Mutating an antibody against a SpoVG family protein

The starting design is an antibody Fv that sits on a SpoVG family protein from an unclassified Hydrogenobaculum. Structures and outcomes here are computed predictions, and none comes from an assay.

Target, possibly one domain of the protein: MNVYIEKFYSFEVDYRNYRVLGYVDVKLENAVRLKYIKVLQNKLDNSVFLQMPTCKDSKKPFFELLDQNITEYIKQNVLKMLSENL

Starting design: VH: QVQLVESGGGVVQPGRSLRLSCAASGFTFSKADMHWVRQAPGKGLEWVAVITRNGEFKSYIESVKGRFTISRDNSKNTLYLQMNSLRVEDTAVYYCALDYEGSDEDSFNWGQGTLVTVSS VL: DVVMTQSPLSLAVTLGQPASISCRSTQSLVDIDGETYLNWFQQRPGQSPRRLIYKASKRASGVPDRFSGSESGTDFTLKISRVEAEDVGLYYCMQEFQSPFTFGQGTKVEIK

Co-folded model of the target and the binder:
Amino acid sequence: MNVYIEKFYSFEVDYRNYRVLGYVDVKLENAVRLKYIKVLQNKLDNSVFLQMPTCKDSKKPFFELLDQNITEYIKQNVLKMLSENL
Amino acid sequence: QVQLVESGGGVVQPGRSLRLSCAASGFTFSKADMHWVRQAPGKGLEWVAVITRNGEFKSYIESVKGRFTISRDNSKNTLYLQMNSLRVEDTAVYYCALDYEGSDEDSFNWGQGTLVTVSS
Amino acid sequence: DVVMTQSPLSLAVTLGQPASISCRSTQSLVDIDGETYLNWFQQRPGQSPRRLIYKASKRASGVPDRFSGSESGTDFTLKISRVEAEDVGLYYCMQEFQSPFTFGQGTKVEIK
């Protein structure tokens, strides 16, 4: 599957256990644009994880990434972008 | 027995610096997040800063950002607060506190506090 | 910032009677792990604070079972089922969900 990272919006919010690093937009197969995927960092082990945008009322995600390779690709590219901006 | 002992408080003029220390014993220091909390005379509690157990994440109240630096030395079981450009409104008793959550125990323990007075 | 509002600010209670202190948050304190990051602290006269309740409803080690905490949405309550002389002092709620962490104004509990 062809995954393209279109934009990363840097935006930091500190929680007790996590830090929000920002949001990312991705394009899949040159056909679907997924917007505002949240990028978080766990404060215990520094690992990065993704949270899909959620419905305000139910807190349920609007969509899910079923293929972990897509998730991992996005994470690795965001981490690379963050290290280059230091 | 958990023990936290703050030191380094005193009377200083506005614009000067102080360094507070908190010596810790009776628990595994490197497993606890550490906080500074202050209480101005006759006022309530105000959280000042936190540093995570590995020292990698720090957060502060807005009024002290750029002036105060929280740090820790896990090899010496010591928490620090470097306070620069002190203002009269920083006058307070400063407490260090540990924040530990584990499967067999949880703790949020406070030291006895050290008084910082900023006046001309 | 998350604002914590306590009510009442002062409370006079007869020994052996119940006491209740309220705390309201301007936003949810429930984290991704499903836990609610709300603490209750007690500060006896002339002493450092100590934690009574963590995660809204869990009693800290060594805290008597007459103390209990509850939550309903963004409203939090500390209850003392039967007030004893040693319960005199200041009580604070504190959110530990989002930086900067914040305390309520405090509630002074006295024996009348």
């Amino acid at each position: 599957m062809n995954v393209y990272i279109e934009k990363f919006y840097s935006f930091e919010v500190d929680y007790r256990n996590y830090r929000v690093l920002g949001y990312v937009d991705v394009k899949l197969e040159n056909a679907v644009r997924l917007k505002y995927i949240k990028v978080l960092q766990n404060k215990l082990d520094n690992s990065v994880f993704l949270q899909m945008p959620t419905c305000k009322d139910s807190k349920k995600p609007f969509f899910e990434l079923l293929d972990q390779n897509i998730t991992e690709y996005i994470k690795q590219n965001v981490l690379k972008m963050l290290s280059e901006n230091l | 027995q958990v023990q936290l002992v703050e030191s380094g408080g005193g009377v200083v003029q506005p614009g000067r610096s102080l360094r507070l220390s908190c010596a810790a014993s009776g628990f595994t220091f490197s497993k606890a997040d550490m906080h500074w909390v202050r209480q101005a005379p006759g006022k309530g509690l105000e959280w000042v800063a936190v540093i995570t157990r590995n020292g990698e994440f720090k957060s502060y109240i807005e009024s002290v950002k750029g002036r105060f630096t929280i740090s820790r030395d896990n090899s010496k079981n010591t928490l620090y607060l470097q306070m620069n450009s002190l203002r009269v409104e920083d006058t307070a008793v400063y407490y260090c506190a540990l924040d530990y959550e584990g499967s067999d125990e949880d703790s949020f323990n406070w030291g006895q506090g050290t008084l910082v007075t900023v006046s001309s | 910032d998350v604002v914590m509002t306590q009510s009442p600010l002062s409370l006079a209670v007869t020994l052996g009677q119940p006491a209740s202190i309220s705390c309201r948050s301007t936003q949810s304190l429930v984290d991704i792990d499903g836990e609610t990051y709300l603490n209750w602290f007690q500060q006896r006269p002339g002493q450092s604070p100590r934690r009574l309740i963590y995660k809204a409803s869990k009693r800290a080690s060594g805290v008597p079972d007459r103390f209990s905490g509850s939550e309903s949405g963004t409203d939090f309550t500390l209850k003392i089922s039967r007030v004893e002389a040693e319960d005199v002092g200041l009580y604070y709620c504190m959110q530990e969900f989002q930086s900067p962490f914040t305390f309520g104004q405090g509630t002074k509990v006295e024996i009348k």

Numbering runs sequentially along each chain. Light CDR-L3 lies along target Val13 to Arg16, light CDR-L1 meets target Asn17 and Tyr18, and heavy CDR-H2 rests against target Lys43 and Leu44. Heavy Asp99, heavy Glu101 and light Glu96 form salt bridges with target Arg16. Each mutant is compared with the parent sequence, the best design so far.

1. Does mutating light Phe97 to Leu improve predicted binding? Yes, and the mutation is kept. Like Phe, Leu packs on target Tyr15 and hydrogen-bonds backbone to backbone with target Arg16, so a ring appears unnecessary. Light Asp31 loses its hydrogen bond to target Asn17, and the contacts leave the gain unexplained.

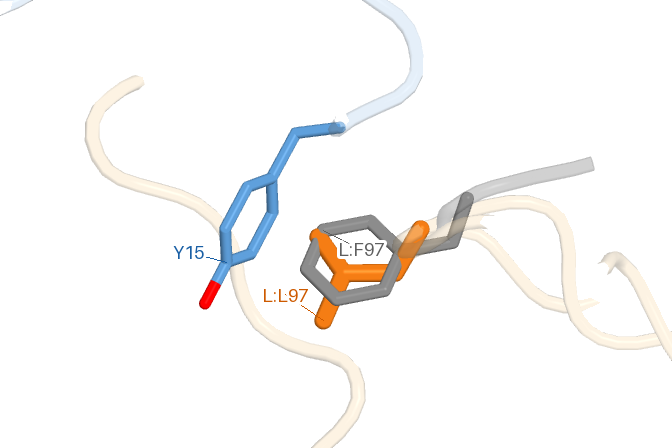
Light Phe97 to Leu beside target Tyr15, with the old side chain gray, the new one orange and target residues blue. Here and below, any dashes link polar atoms that lie close in one sampled model; some don't hold up in repeat predictions, and the text doesn't count them.

2. True or false: heavy Phe57 to Leu with light Gln98 to Glu weakens predicted binding. True, greatly, and no reliable pose emerges. In the parent sequence, Phe57 lies against target Arg19, Gln41 and Lys43, and Gln98 against target Val13 and Tyr15. Losing the ring or placing a charge beside nonpolar groups could be responsible.

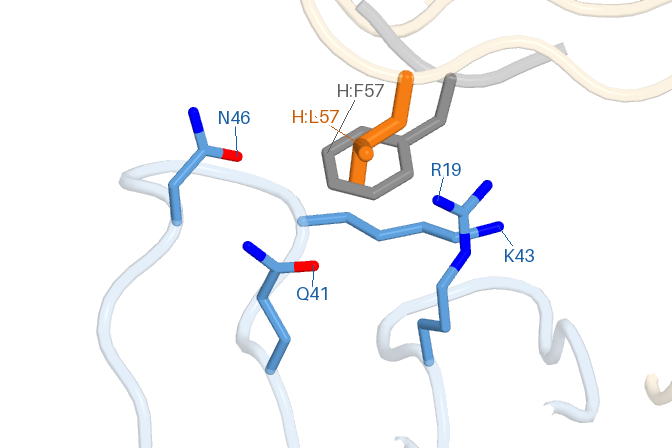
Heavy Phe57 to Leu near target Arg19, Gln41, Lys43 and Asn46.

3. Can the light Ser99 to Ile mutant out-bind the parent sequence? No, it is predicted to fall short. Ile keeps the backbone hydrogen bond to target Asp14 and adds packing on target Tyr15. However, heavy CDR-H2 contacts shift: Glu56 loses its hydrogen bond to target Asn46, and Phe57 trades target Arg19 for Asp14. These changes may outweigh the added packing.

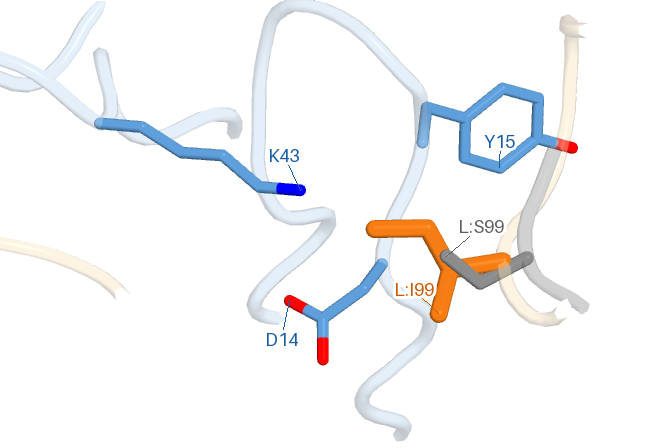
Light Ser99 to Ile near target Asp14, Tyr15 and Lys43.

4. With light Ile32 to Val and light Phe101 to Ile, does the antibody attach better? No, predicted attachment is far poorer, with no dependable pose. Ile32 packs on target Tyr18 and Phe49, and Phe101 on target Arg16. The smaller replacements may leave gaps at either site.

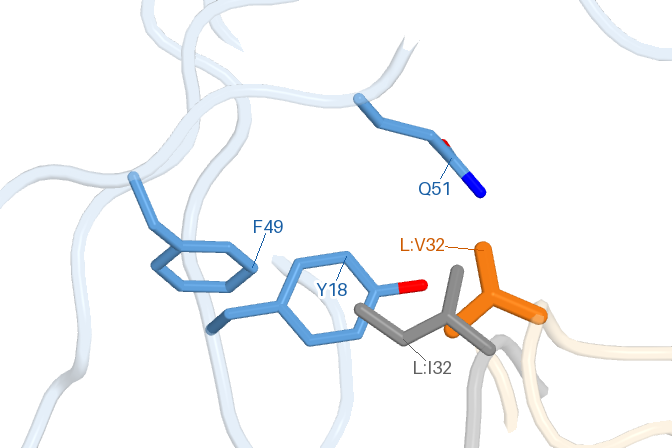
Light Ile32 to Val near target Tyr18, Phe49 and Gln51.

5. True or false: heavy Phe57 to Glu with light Tyr37 to Ser loosens predicted binding. True, by a wide margin, and the placement is uncertain. Glu might seem suited to target Arg19 and Lys43, but it lacks Phe's flat face. Ser is probably too short to copy Tyr37, which packs on target Arg16 and hydrogen-bonds to target Asn17.

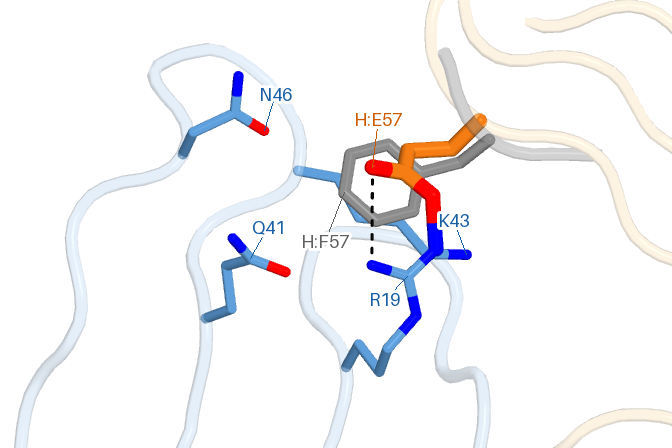
Heavy Phe57 to Glu near target Arg19, Gln41, Lys43 and Asn46.

6. Can heavy Glu56 to Gly, heavy Phe57 to Leu and light Glu96 to Asp together beat the parent sequence? No, predicted binding is weaker. Asp96 preserves the salt bridge with target Arg16, but Gly56 drops the hydrogen bond to target Asn46, and Leu57 keeps target Lys43 while losing Arg19 and Gln41. The heavy-chain losses may outweigh new contacts elsewhere, including light Gln98's hydrogen bond to target Tyr15.

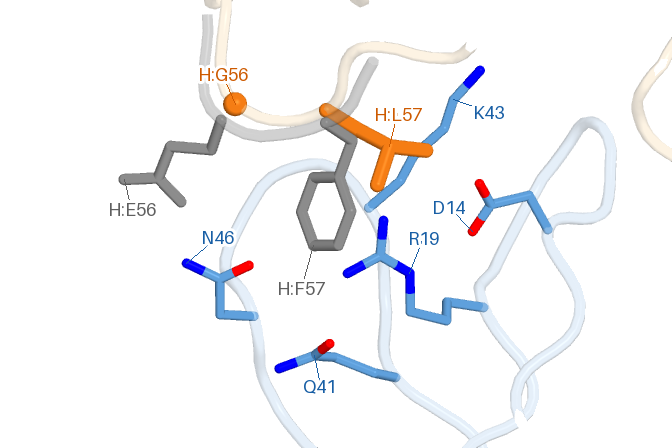
Heavy Phe57 to Leu and Glu56 to Gly near target Asp14, Arg19, Gln41, Lys43 and Asn46.

7. Is attachment better after heavy Phe57 to Tyr and light Leu97 to Ile? No, it is predicted to be much worse, without a trustworthy pose. Tyr adds a hydroxyl to the ring beside target Arg19, Gln41 and Lys43, while Ile branches close to the backbone that bonds to target Arg16. Either small change might disturb a close fit.

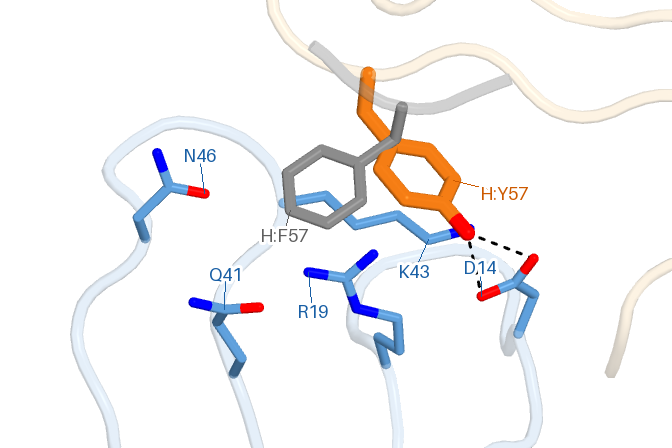
Heavy Phe57 to Tyr near target Asp14, Arg19, Gln41, Lys43 and Asn46.

8. True or false: combining heavy Phe57 to Val, light Asp33 to Gly and light Glu96 to Lys lowers predicted affinity. True, sharply, and no convincing pose is found. Lys replaces a salt-bridge partner of target Arg16 with a like charge, plausibly repelling it. Val also removes the Phe57 ring, whereas Asp33 only grazes target Asn17 in the parent sequence.

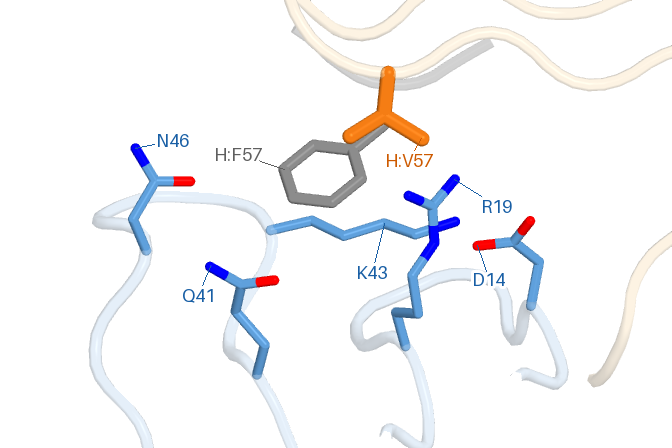
Heavy Phe57 to Val, laid onto the parent sequence's pose, near target Asp14, Arg19, Gln41, Lys43 and Asn46.

9. Can a mutant with heavy Glu56 to Ile, light Ser28 to Asp and light Ser99 to Ile out-bind the parent sequence? Yes, it is predicted to, and all three mutations are kept. Ile99 again adds packing on target Tyr15, and heavy Thr52 and Asn54 now pack on target Leu44. Ile56 gives up the hydrogen bond to target Asn46 and only brushes that stretch, while Asp28 brings a negative charge near target Lys59. Since Ile99 alone fared worse, one or both companions seem to be needed.

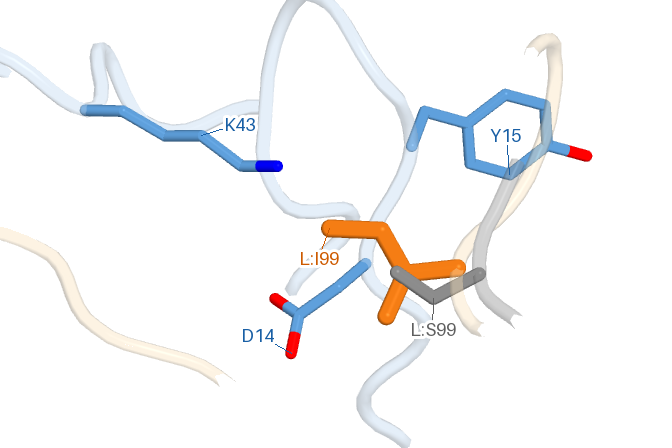
Light Ser99 to Ile near target Asp14, Tyr15 and Lys43.

10. Does light Val30 to Lys make the antibody attach better? No, predicted binding is about as before, and Val stays. Both side chains pack on target Lys59, so Lys may supply similar contact through its carbon chain while holding its charge away.

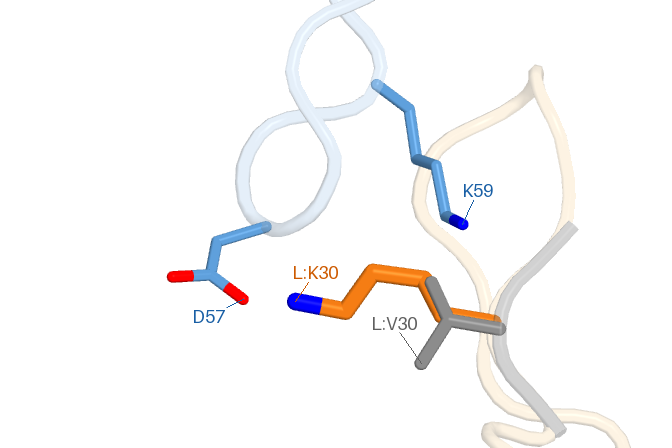
Light Val30 to Lys near target Asp57 and Lys59.

11. True or false: light Tyr37 to Thr with light Leu97 to Trp reduces predicted binding. True, considerably. Trp keeps Leu's contacts and also reaches target Tyr18, but light Asp31 loses its hydrogen bond and packing there. Thr37 no longer holds target Arg16 or Asn17. Both crowding by Trp and the missing Tyr ring are plausible causes.

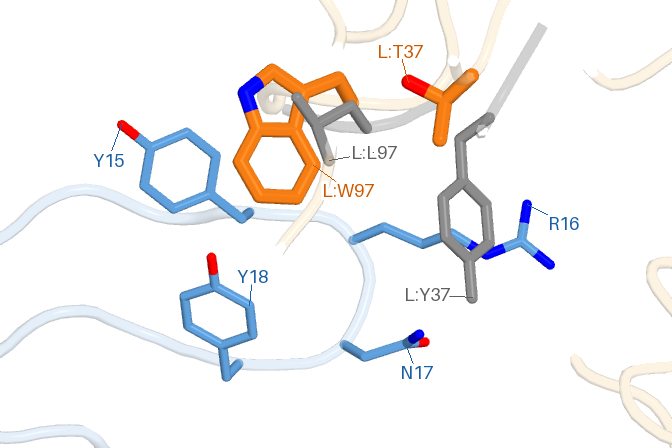
Light Leu97 to Trp and Tyr37 to Thr near target Tyr15, Arg16, Asn17 and Tyr18.

12. Can heavy Asn54 to Ser with heavy Asp106 to Ser surpass the parent sequence? No, it falls short in the prediction. Asn54 packs on target Leu44 and hydrogen-bonds to its backbone, while the shorter Ser does neither. Heavy Thr52 also leaves that leucine, though contacts form elsewhere. Position 106 has no stable target contact either way, making Ser54 the likelier cause.

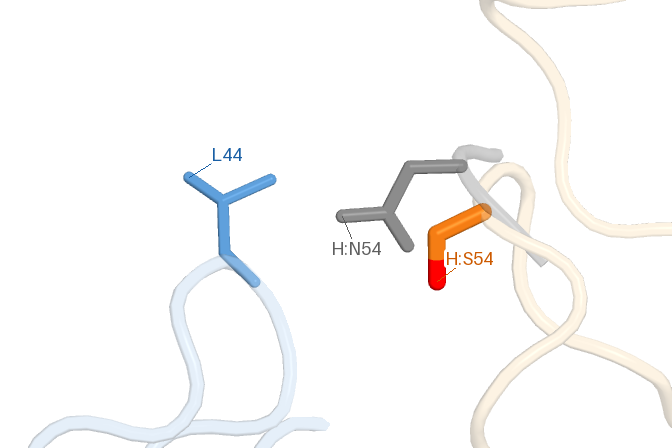
Heavy Asn54 to Ser beside target Leu44.

13. After heavy Phe57 to Leu and light Glu96 to Tyr, is attachment better? No, it is computed to be weaker. Leu57 retains target Lys43 but loses Asp14 and Arg19. Tyr96 still packs on target Arg16 but, being neutral, cannot form the salt bridge. Either loss could matter.

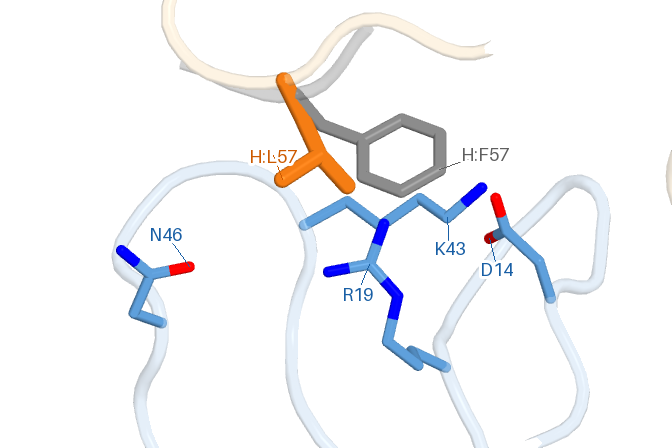
Heavy Phe57 to Leu near target Asp14, Arg19, Lys43 and Asn46.

14. True or false: light Ile32 to Leu with light Glu96 to Asp weakens predicted binding. False; it tightens, and both mutations are kept. Leu32 packs on target Tyr18 and Gln51 as Ile does, and Asp96 maintains the packing and salt bridge with target Arg16. The fit may be subtly better, but the unchanged contacts cannot say which mutation helps.

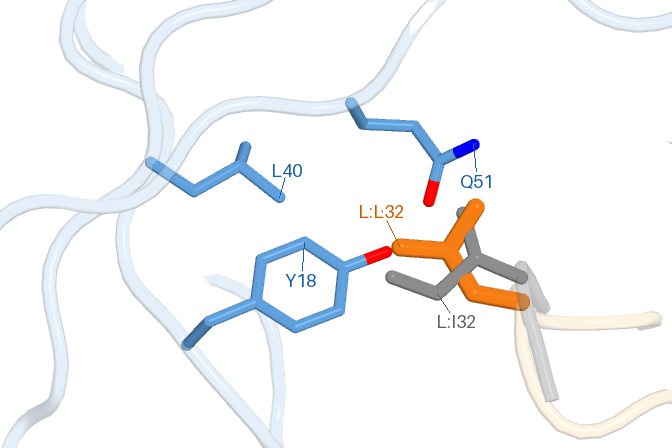
Light Ile32 to Leu near target Tyr18, Leu40 and Gln51.

15. Can light Asp28 to Ala with light Leu32 to Tyr out-bind the parent sequence? No, it is expected to bind less well. Asp28 by now forms a salt bridge with target Lys59, which Ala cannot. Tyr32 keeps Leu's partners, but neighboring light Asp31 loses its hydrogen bond to target Asn17. The missing charge pair is a plausible cause, though the bulkier ring may contribute.

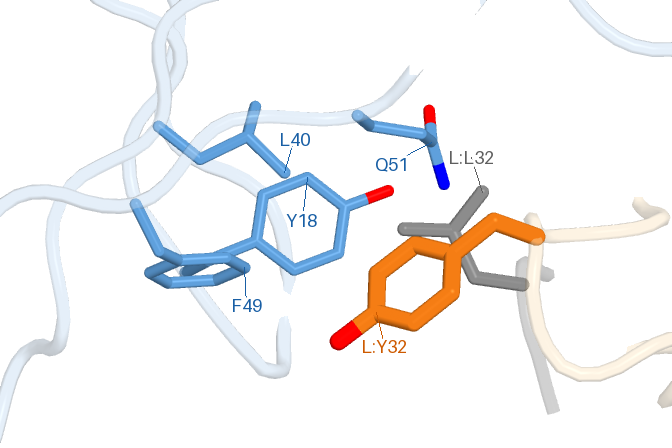
Light Leu32 to Tyr near target Tyr18, Leu40, Phe49 and Gln51.

16. Do heavy Phe108 to Tyr, light Tyr37 to Leu and light Phe101 to Met improve attachment? No, predicted binding is far weaker. Position 108 still only skims target Arg16, and Met101 still packs on it. Leu37, however, scarcely reaches that arginine and cannot hydrogen-bond to target Asn17, while light Asp31 loses its hold on target Asn17 and Tyr18. Every mutant lacking Tyr37 fares much worse, suggesting that it supports this patch, although it never changes alone.

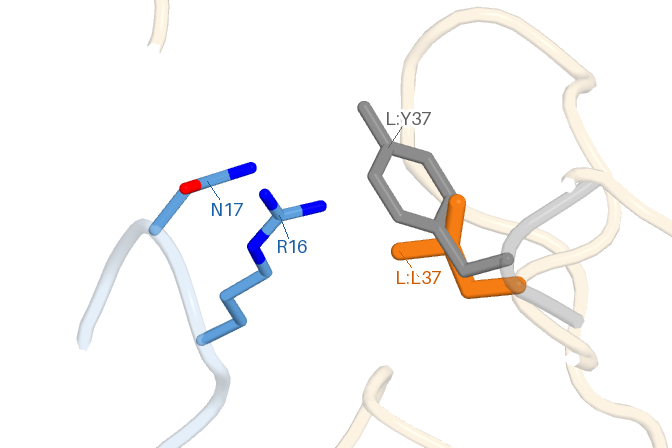
Light Tyr37 to Leu near target Arg16 and Asn17.

The best design is mutant 14, carrying heavy Ile56 and light Asp28, Leu32, Asp96, Leu97 and Ile99. It is predicted to bind far better than the starting design, with moderate confidence in the modelled interface.

Its sequence: VH: QVQLVESGGGVVQPGRSLRLSCAASGFTFSKADMHWVRQAPGKGLEWVAVITRNGIFKSYIESVKGRFTISRDNSKNTLYLQMNSLRVEDTAVYYCALDYEGSDEDSFNWGQGTLVTVSS VL: DVVMTQSPLSLAVTLGQPASISCRSTQDLVDLDGETYLNWFQQRPGQSPRRLIYKASKRASGVPDRFSGSESGTDFTLKISRVEAEDVGLYYCMQDLQIPFTFGQGTKVEIK

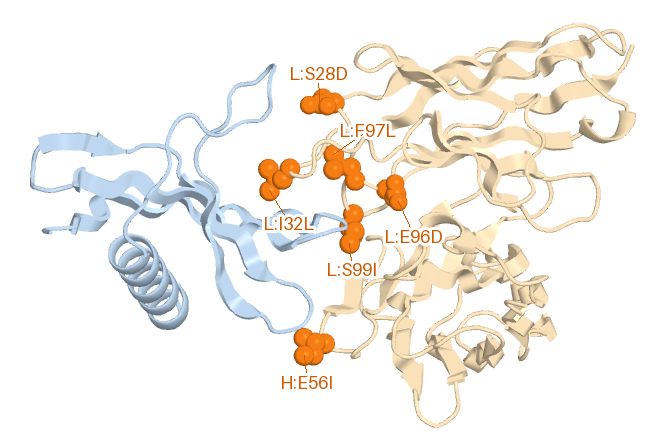
The final complex, with the target pale blue, the antibody pale orange and side chains that differ from the start as orange spheres.

The predictions favor surrounding target Arg16 with acids at light 96 and heavy 99 and rings at light Tyr37 and Phe101. Beside it, light Leu97 and Ile99 pair with the target backbone and pack on target Tyr15, although Ile99 is favored only in combination. Light Asp31 supplies hydrogen bonds to target Asn17 and Tyr18, and a medium aliphatic side chain at light 32 covers Tyr18. At the edges, the predictions favor an acid at light 28 for target Lys59, heavy Asn54 for target Leu44, and heavy Phe57 against target Asp14 and Lys43.

They disfavor mutants that remove the negative charge at light 96, shorten heavy Asn54, or replace heavy Phe57, light Tyr37 or light Phe101. Those mutations all come with others, so the individual preferences remain inferences.